# Fitting a minibinder to NusB

Let's begin with the surface our binder covers: a mostly helical face of the transcription antitermination protein NusB from Rhodospirillaceae, where aromatic and aliphatic side chains lie among polar ones.

Here is the target: MTFKIKSERMGMAQTQGKGERQVRSAAARLAAVQALYSLDVGEGSVEELVRAFMNGAVGGYTMVDVPDPAGIFDPTETRTELEPPDGELFCQLVRGAAAERARLDEVIQATLSSDWPWERLEALVRAILRAGVYELLERPRTPPKVAIKEYVDIALAFYSGPETKLVNALLDRVARSARPEAFGTKAG

And here is our 67-residue starting binder: PPTLEEVREALRDQPIEVGGQPVPAGFAENAMADPDDPDPRVVLVEVFYFDFAAGRFRRRRVRVRLP

Predicted starting complex, target first:
């Protein structure tokens, strides 16, 4: 029972207080973070991942339980239906963040505190930051506090330590620099 | 037996291979000793992840050897 809490926070718990568009956006961001991670640590390509995602997202699909390679089916696993991810958001995040990777890494490194040397960041943390920074810089229609909250929620699903505070602080600093009017709505 | 947090930390710099794709260790939701393997570095890990070949989120249990 307790071992399912974080996955439910990522997919279902994130969606419980949101409309259908926000559910689809959250799923797209999570899938994009995983894609950027895979590009960082694996040998896949952007277009292979985008093509595979779009093939799966085209039809009405649901998440289904799949027996693991050991053949053990966890009886607490249930069929979970998720709204299809927002394909436009997924593709823009993955293509854009991968194309701008060097620029995004420069922004992240310039924003990191000395407590967080770039070389010590986990690949998943880098993927979250790349997607988050890209969205803050390149998707102005998303309110910055909404975008920050979404990527902090992704980090909370994976980390109970200081990484979530890092993600929040870094994205907040980037957003305030890139979108100051959104934080100083009273003062600009 | 190692805790989930210890497993995630041990694998922080290497992916978990699930269905032929690399998945971050942070996607692990549970970890337990493998009752069929006496090596304490071999664990069973339950992973919630997006399966790109299938185009959907999935949950799988996989055997992982910790470094």
């Amino acid at each position: 029972m307790t071992f399912k809490i974080k996955s439910e926070r990522m997919g279902m718990a994130q969606t419980q207080g949101k409309g259908e568009r926000q559910v689809r956006s959250a799923a797209a961001r999570l899938a994009a973070v995983q894609a950027l991670y895979s590009l960082d640590v694996g040998e896949g390509s952007v277009e292979e991942l985008v093509r595979a995602f779009m093939n799966g997202a085209v039809g009405g699909y649901t998440m289904v339980d799949v027996p693991d390679p050991a053949g053990i089916f966890d009886p607490t696993e249930t069929r979970t239906e998720l709204e299809p991810p927002d394909g436009e958001l997924f593709c823009q995040l993955v293509r854009g963040a991968a194309a701008e990777r060097a620029r995004l890494d420069e922004v992240i490194q310039a924003t990191l505190s000395s407590d967080w040397p770039w070389e010590r960041l986990e690949a998943l943390v880098r993927a979250i930051l790349r997607a988050g920074v890209y969205e803050l810089l390149e998707r102005p229609r998303t309110p910055p506090k909404v975008a920050i909250k979404e990527y902090v929620d992704i980090a909370l699903a994976f980390y109970s330590g200081p990484e979530t505070k890092l993600v929040n602080a870094l994205l907040d600093r980037v957003a305030r620099s890139a979108r100051p009017e959104a934080f100083g709505t009273k003062a600009g | 037996p190692p805790t989930l947090e210890e497993v995630r930390e041990a694998l922080r710099d290497q992916p978990i291979e699930v269905g032929g794709q690399p998945v971050p260790a942070g996607f692990a939701e549970n970890a337990m000793a493998d009752p069929d393997d006496p090596d304490p570095r071999v664990v069973l890990v339950e992973v919630f992840y997006f399966d790109f070949a299938a185009g959907r989120f999935r949950r799988r249990r996989v055997r992982v050897r910790l470094p």

Every structure and every change in binding we discuss is computed, with nothing measured at the bench. Each round makes substitutions in the best design so far, which we call the reference, and is judged against it.

## Round 1: F27M

Binder F27, in a loop, rests against target L30, Q34, L124 and F158. Modeling suggests that with F27M the binder loses affinity. No reliable pose emerges, but a flexible methionine probably fills this hydrophobic patch less well than a flat ring. We keep F27.

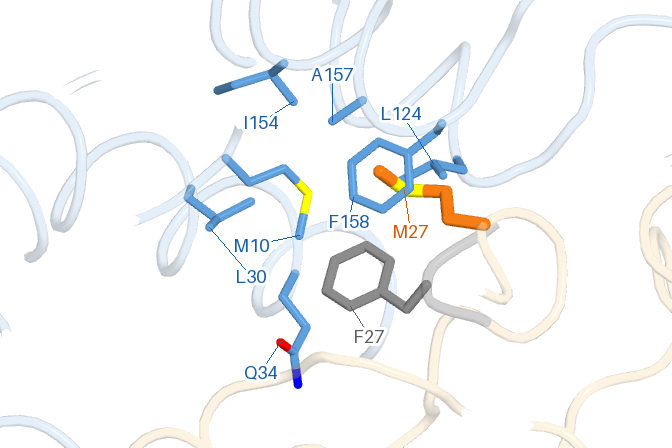
F27M laid onto the earlier pose near target L30, Q34, L124 and F158, with the old side chain gray, the new one orange and target residues blue. The close-ups each come from a single predicted structure, whose polar contacts are dashed; a bond that most other predictions lack is treated as absent in the text.

## Round 2: G26A/A54I

In the binder's loops, G26 grazes target F158 and A54 grazes target G56. Swap in G26A/A54I and predicted binding ends up far stronger. This becomes the reference.

The pose shifts: A26 packs against target F158 and makes a backbone hydrogen bond to target K6, while binder F52 leaves target Q34. I54 only brushes the target. Alanine may also steady its loop, but we cannot credit either substitution alone.

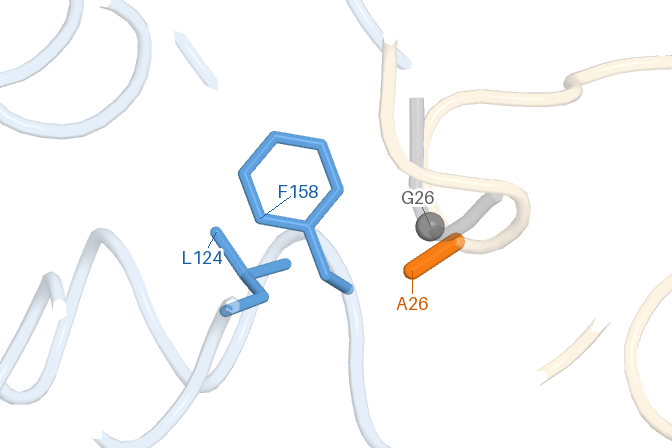
G26A beside target L124 and F158.

## Round 3: V23L

The change is V23L in binder strand 2, where valine skims target Q34 and Y37. The predicted hold is about the same. Leucine packs against Q34, and binder L4 and P22 gain contacts with target F3 and S38, respectively. Added contacts need not bring an advantage, and V23 stays.

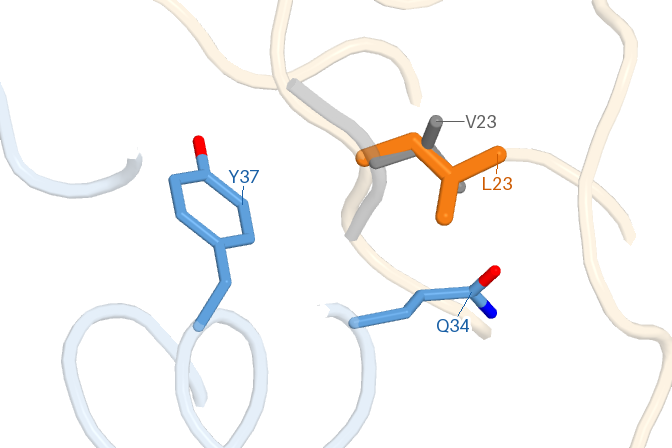
V23L beside target Q34 and Y37.

## Round 4: R59N

Binder R59, on strand 5, hydrogen-bonds to target S7. If R59N is tested, it is expected to come out far behind the reference. The pose moves, and asparagine lies against target F3 instead. Arginine's reach or charge may matter here, and we keep it.

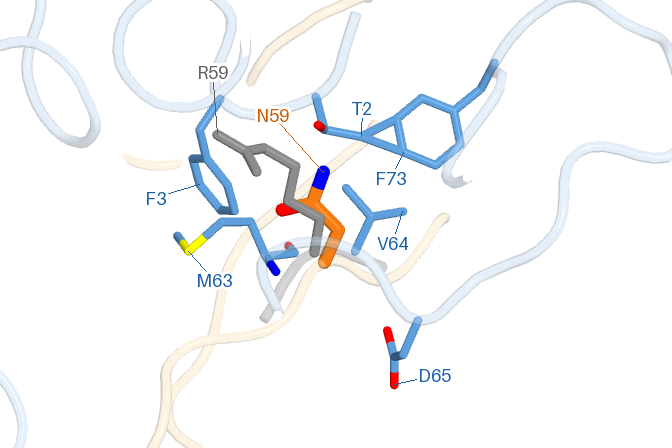
R59N near target F3, M63 and F73, with the old binder laid onto the new pose.

## Round 5: F50V

On strand 4, binder F50 nestles against target A31, F53 and P85, with a backbone hydrogen bond to Q34. Modeling suggests that F50V costs a great deal of affinity. We have no trustworthy pose, though valine is plausibly too short to span this patch. F50 stays.

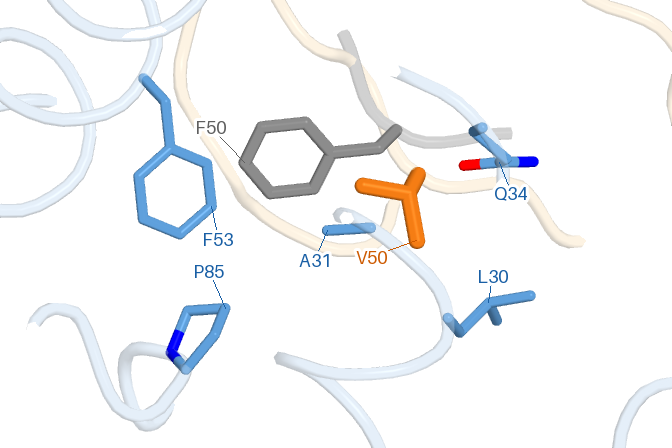
F50V among target A31, Q34, F53 and P85.

## Round 6: F50H

Now histidine replaces that same ring against target A31, F53 and P85. Swap in F50H and we get a far weaker binder in the prediction. Its placement is uncertain, but a smaller, more polar ring presumably suits these nonpolar neighbors poorly. The reference stands.

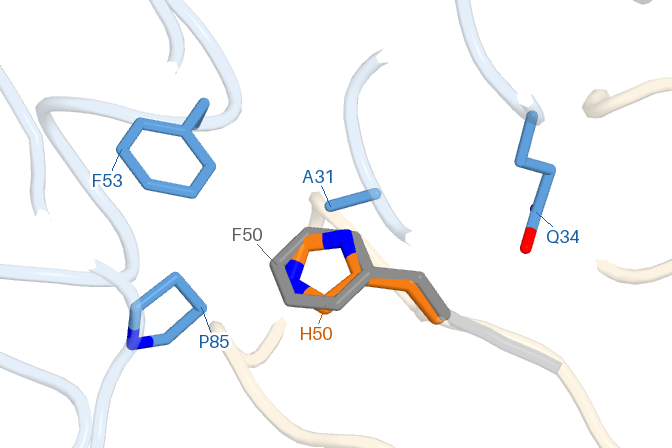
F50H laid onto the earlier pose, near target A31, Q34, F53 and P85.

## Round 7: F48V/F50G

The change is F48V/F50G, replacing both the ring against target A31, F53 and P85 and its strand neighbor F48, which grazes target L30 and L82. The modeled hold is looser, so neither substitution stays.

V48 makes no lasting contact, and G50 keeps only the backbone bond to Q34. In the shifted pose, binder F52 gains packing with target Q34 and a backbone hydrogen bond with F53, perhaps cushioning the loss of the rings.

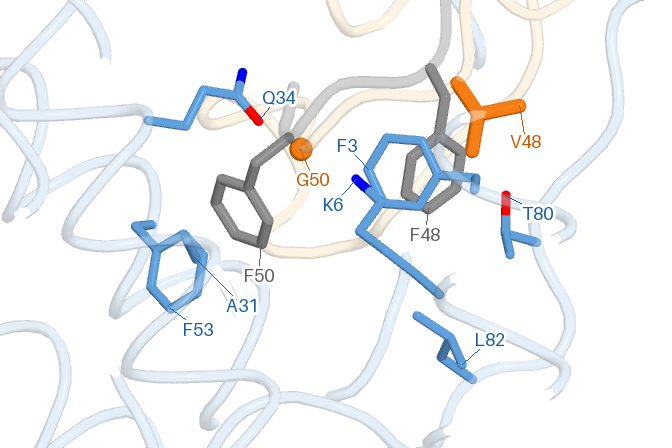
F48V/F50G near target A31, Q34, F53 and L82.

## Round 8: F57R/R59V

On strand 5, binder F57 covers target A27, L30, A31 and L82, while R59 bonds to target S7. If tested, F57R/R59V is predicted to trail the reference by far. No dependable pose results. A charge on a hydrophobic patch could be costly, as could losing the hydrogen bond, and we carry neither forward.

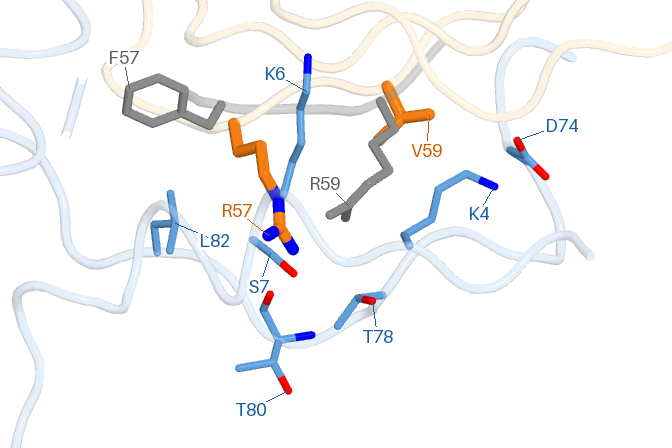
F57R/R59V laid onto the earlier pose, near target K6, S7, T80 and L82.

## Round 9: R12G/R56M

Binder R12, in helix 1, lightly touches target E122, and R56, on strand 5, leans on target M63. Modeling suggests that affinity falls with R12G/R56M, so both arginines stay.

G12 has no stable contact, and M56 moves to target Y61. Binder R8 gains a hydrogen bond to the backbone of target F158, but binder P15 leaves target V41, and binder D13 approaches the like-charged E122. That repulsion may contribute, as may a glycine loosening the helix.

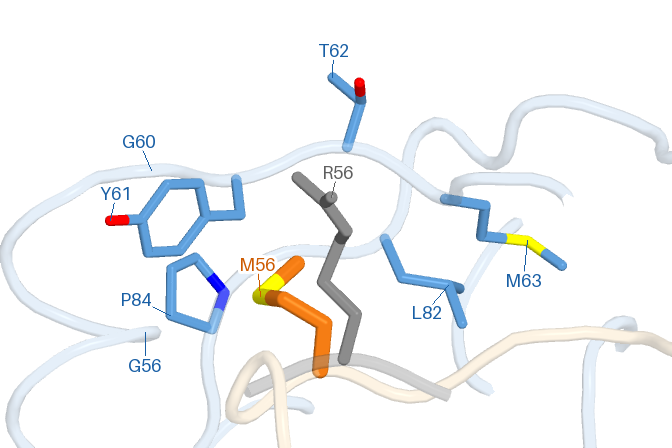
R56M near target Y61 and M63.

## Round 10: R56L

Here binder R56, the partner of target M63, changes alone. Swap in R56L and computed binding ends up far weaker. Again the pose shifts, the new residue meets target Y61, and binder P15 loses target V41. A nonpolar residue here may draw the binder out of position. We retain R56.

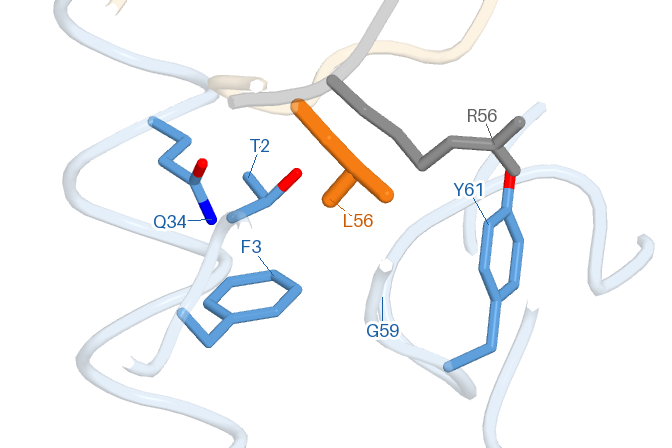
R56L near target G59 and Y61, with the old binder laid onto the new pose.

## Round 11: Q21L

The change is Q21L on binder strand 2, where glutamine just reaches target Q34. The predicted hold is tighter, and we have a new reference.

Leucine itself only skims target S38 and L49, so the benefit is probably indirect. As the pose adjusts, binder P22 gains a backbone hydrogen bond to S38, while binder V23 and F52 settle against target Q34 and A52, respectively.

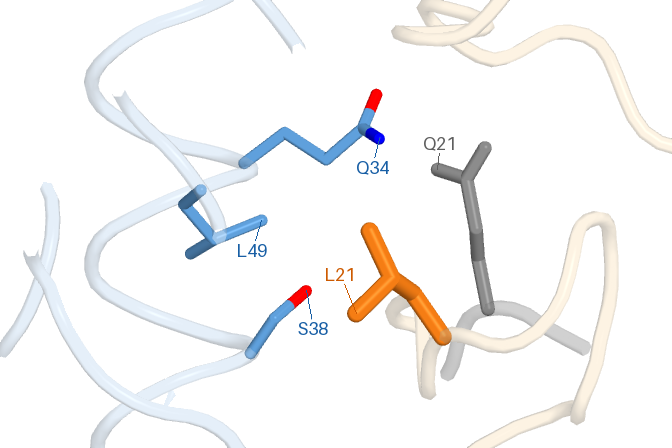
Q21L near target Q34, S38 and L49.

## Round 12: F27I/G55N

Binder F27 now sits against target Q34 and F158, while G55, on strand 5, brushes target G56 and P85. Put to the test, F27I/G55N is expected to finish far behind the reference, and we drop it.

N55 hydrogen-bonds to the backbone of target F53, and binder R60 gains a salt bridge with target D68. But I27 keeps only F158, and the recent packing by binder V23 and F52 disappears. Either the missing ring or the replaced glycine could be responsible.

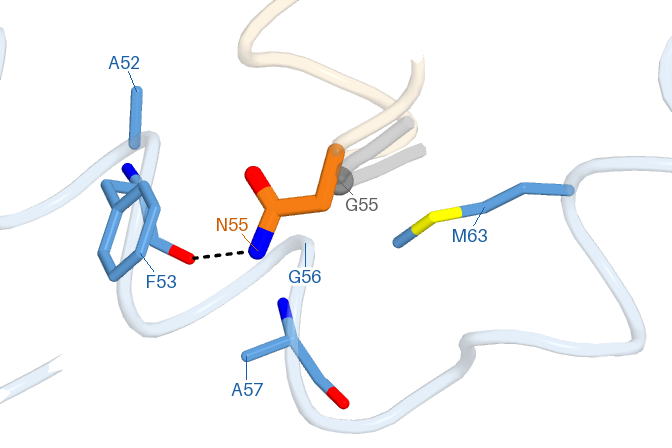
G55N beside target F53, G56 and A57.

## Round 13: F57N

Binder F57 still lies across target A27, L30, A31 and L82. Modeling suggests that with F57N the binder gives up affinity. Asparagine finds no steady partner, and binder V23 slips off target Q34. This patch apparently needs hydrophobic cover, so F57 remains.

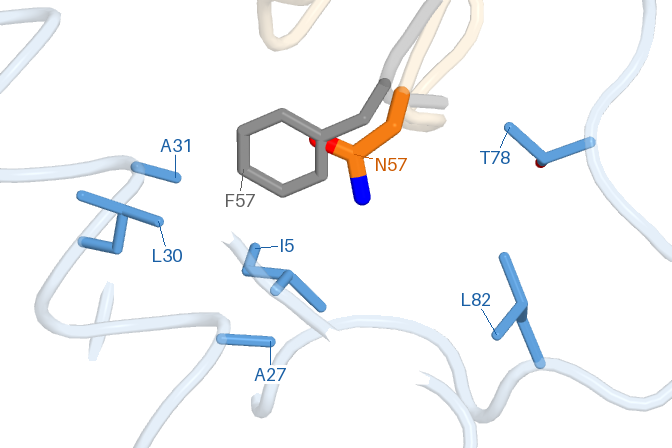
F57N near target A27, L30, A31 and L82.

## Round 14: E29V/R59Y

The change is E29V/R59Y. Binder E29, on strand 3, has no consistent contact, and R59 currently rests on target F73. The predicted hold is far looser.

V29 stays unengaged, Y59 meets target I5, and the shifted binder loses packing at P15 and V23. Losing arginine again may be the cause, though the pair leaves that open. The reference is unchanged.

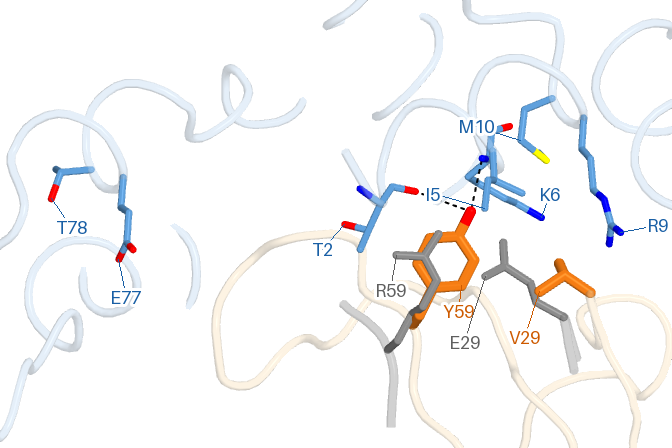
E29V/R59Y near target I5, K6, R9 and M10.

## Round 15: F50Y

We return to binder F50, against target A31, F53 and P85. If F50Y is tested, it is predicted to come out ahead of the reference, and we adopt it.

The pose shifts, yet tyrosine keeps those partners and the backbone bond to Q34. Its six-membered ring presumably preserves the fit, but the contacts do not explain the gain.

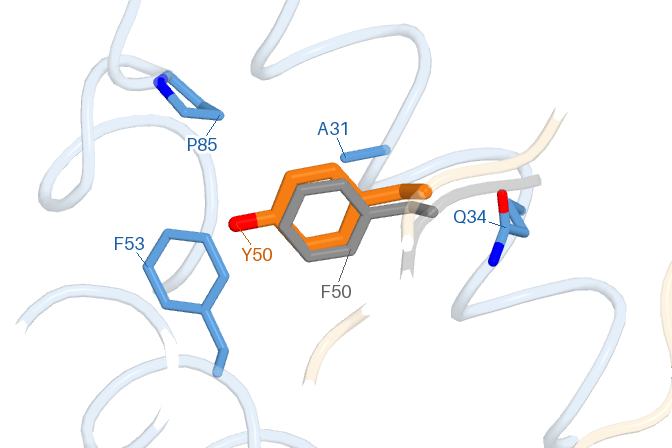
F50Y among target A31, Q34, F53 and P85.

## Round 16: F27H

Binder F27 here contacts target Q34, L124 and F158. Swap in F27H and the modeled binding ends up far weaker. Without a credible pose, we can only infer that histidine is too small or polar for this site. F27 stays.

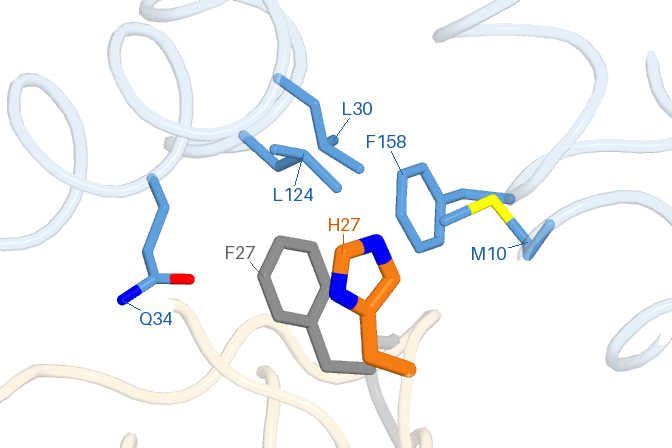
F27H laid onto the earlier pose, near target Q34, L124 and F158.

## What this target wants

The best design carries Q21L/G26A/F50Y/A54I and is predicted to bind far better than the start, with a confidently modeled interface.

Here is its sequence: PPTLEEVREALRDQPIEVGGLPVPAAFAENAMADPDDPDPRVVLVEVFYYDFAIGRFRRRRVRVRLP

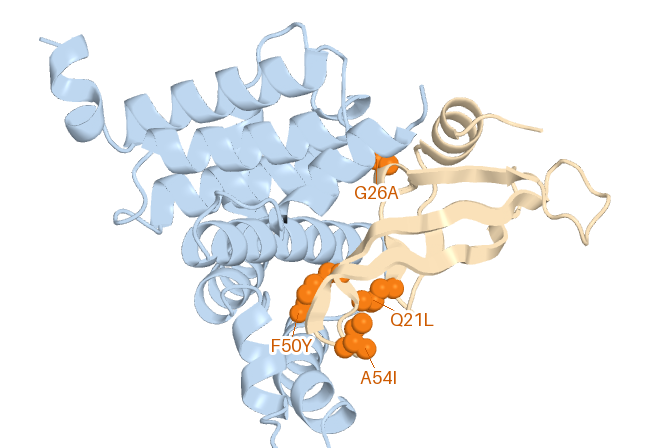
The final complex, with the target pale blue, the binder pale orange and side chains that differ from the start as orange spheres.

The predictions favor large aromatic rings on the target's hydrophobic patches. That means phenylalanine at binder position 27, against target Q34, L124 and F158; tyrosine, ahead of phenylalanine, at 50, against target A31, F53 and P85; and phenylalanine at 57, against target A27, L30 and A31. Binder F52 and prolines 15, 22 and 24 add packing, though no round varies them.

Around this core, the predictions favor leucine at binder position 21, the A26/I54 pair, and arginines at 56 and 59. They argue against removing those charges, and against trading the aromatic anchors for aliphatic side chains or smaller polar ones, histidine included.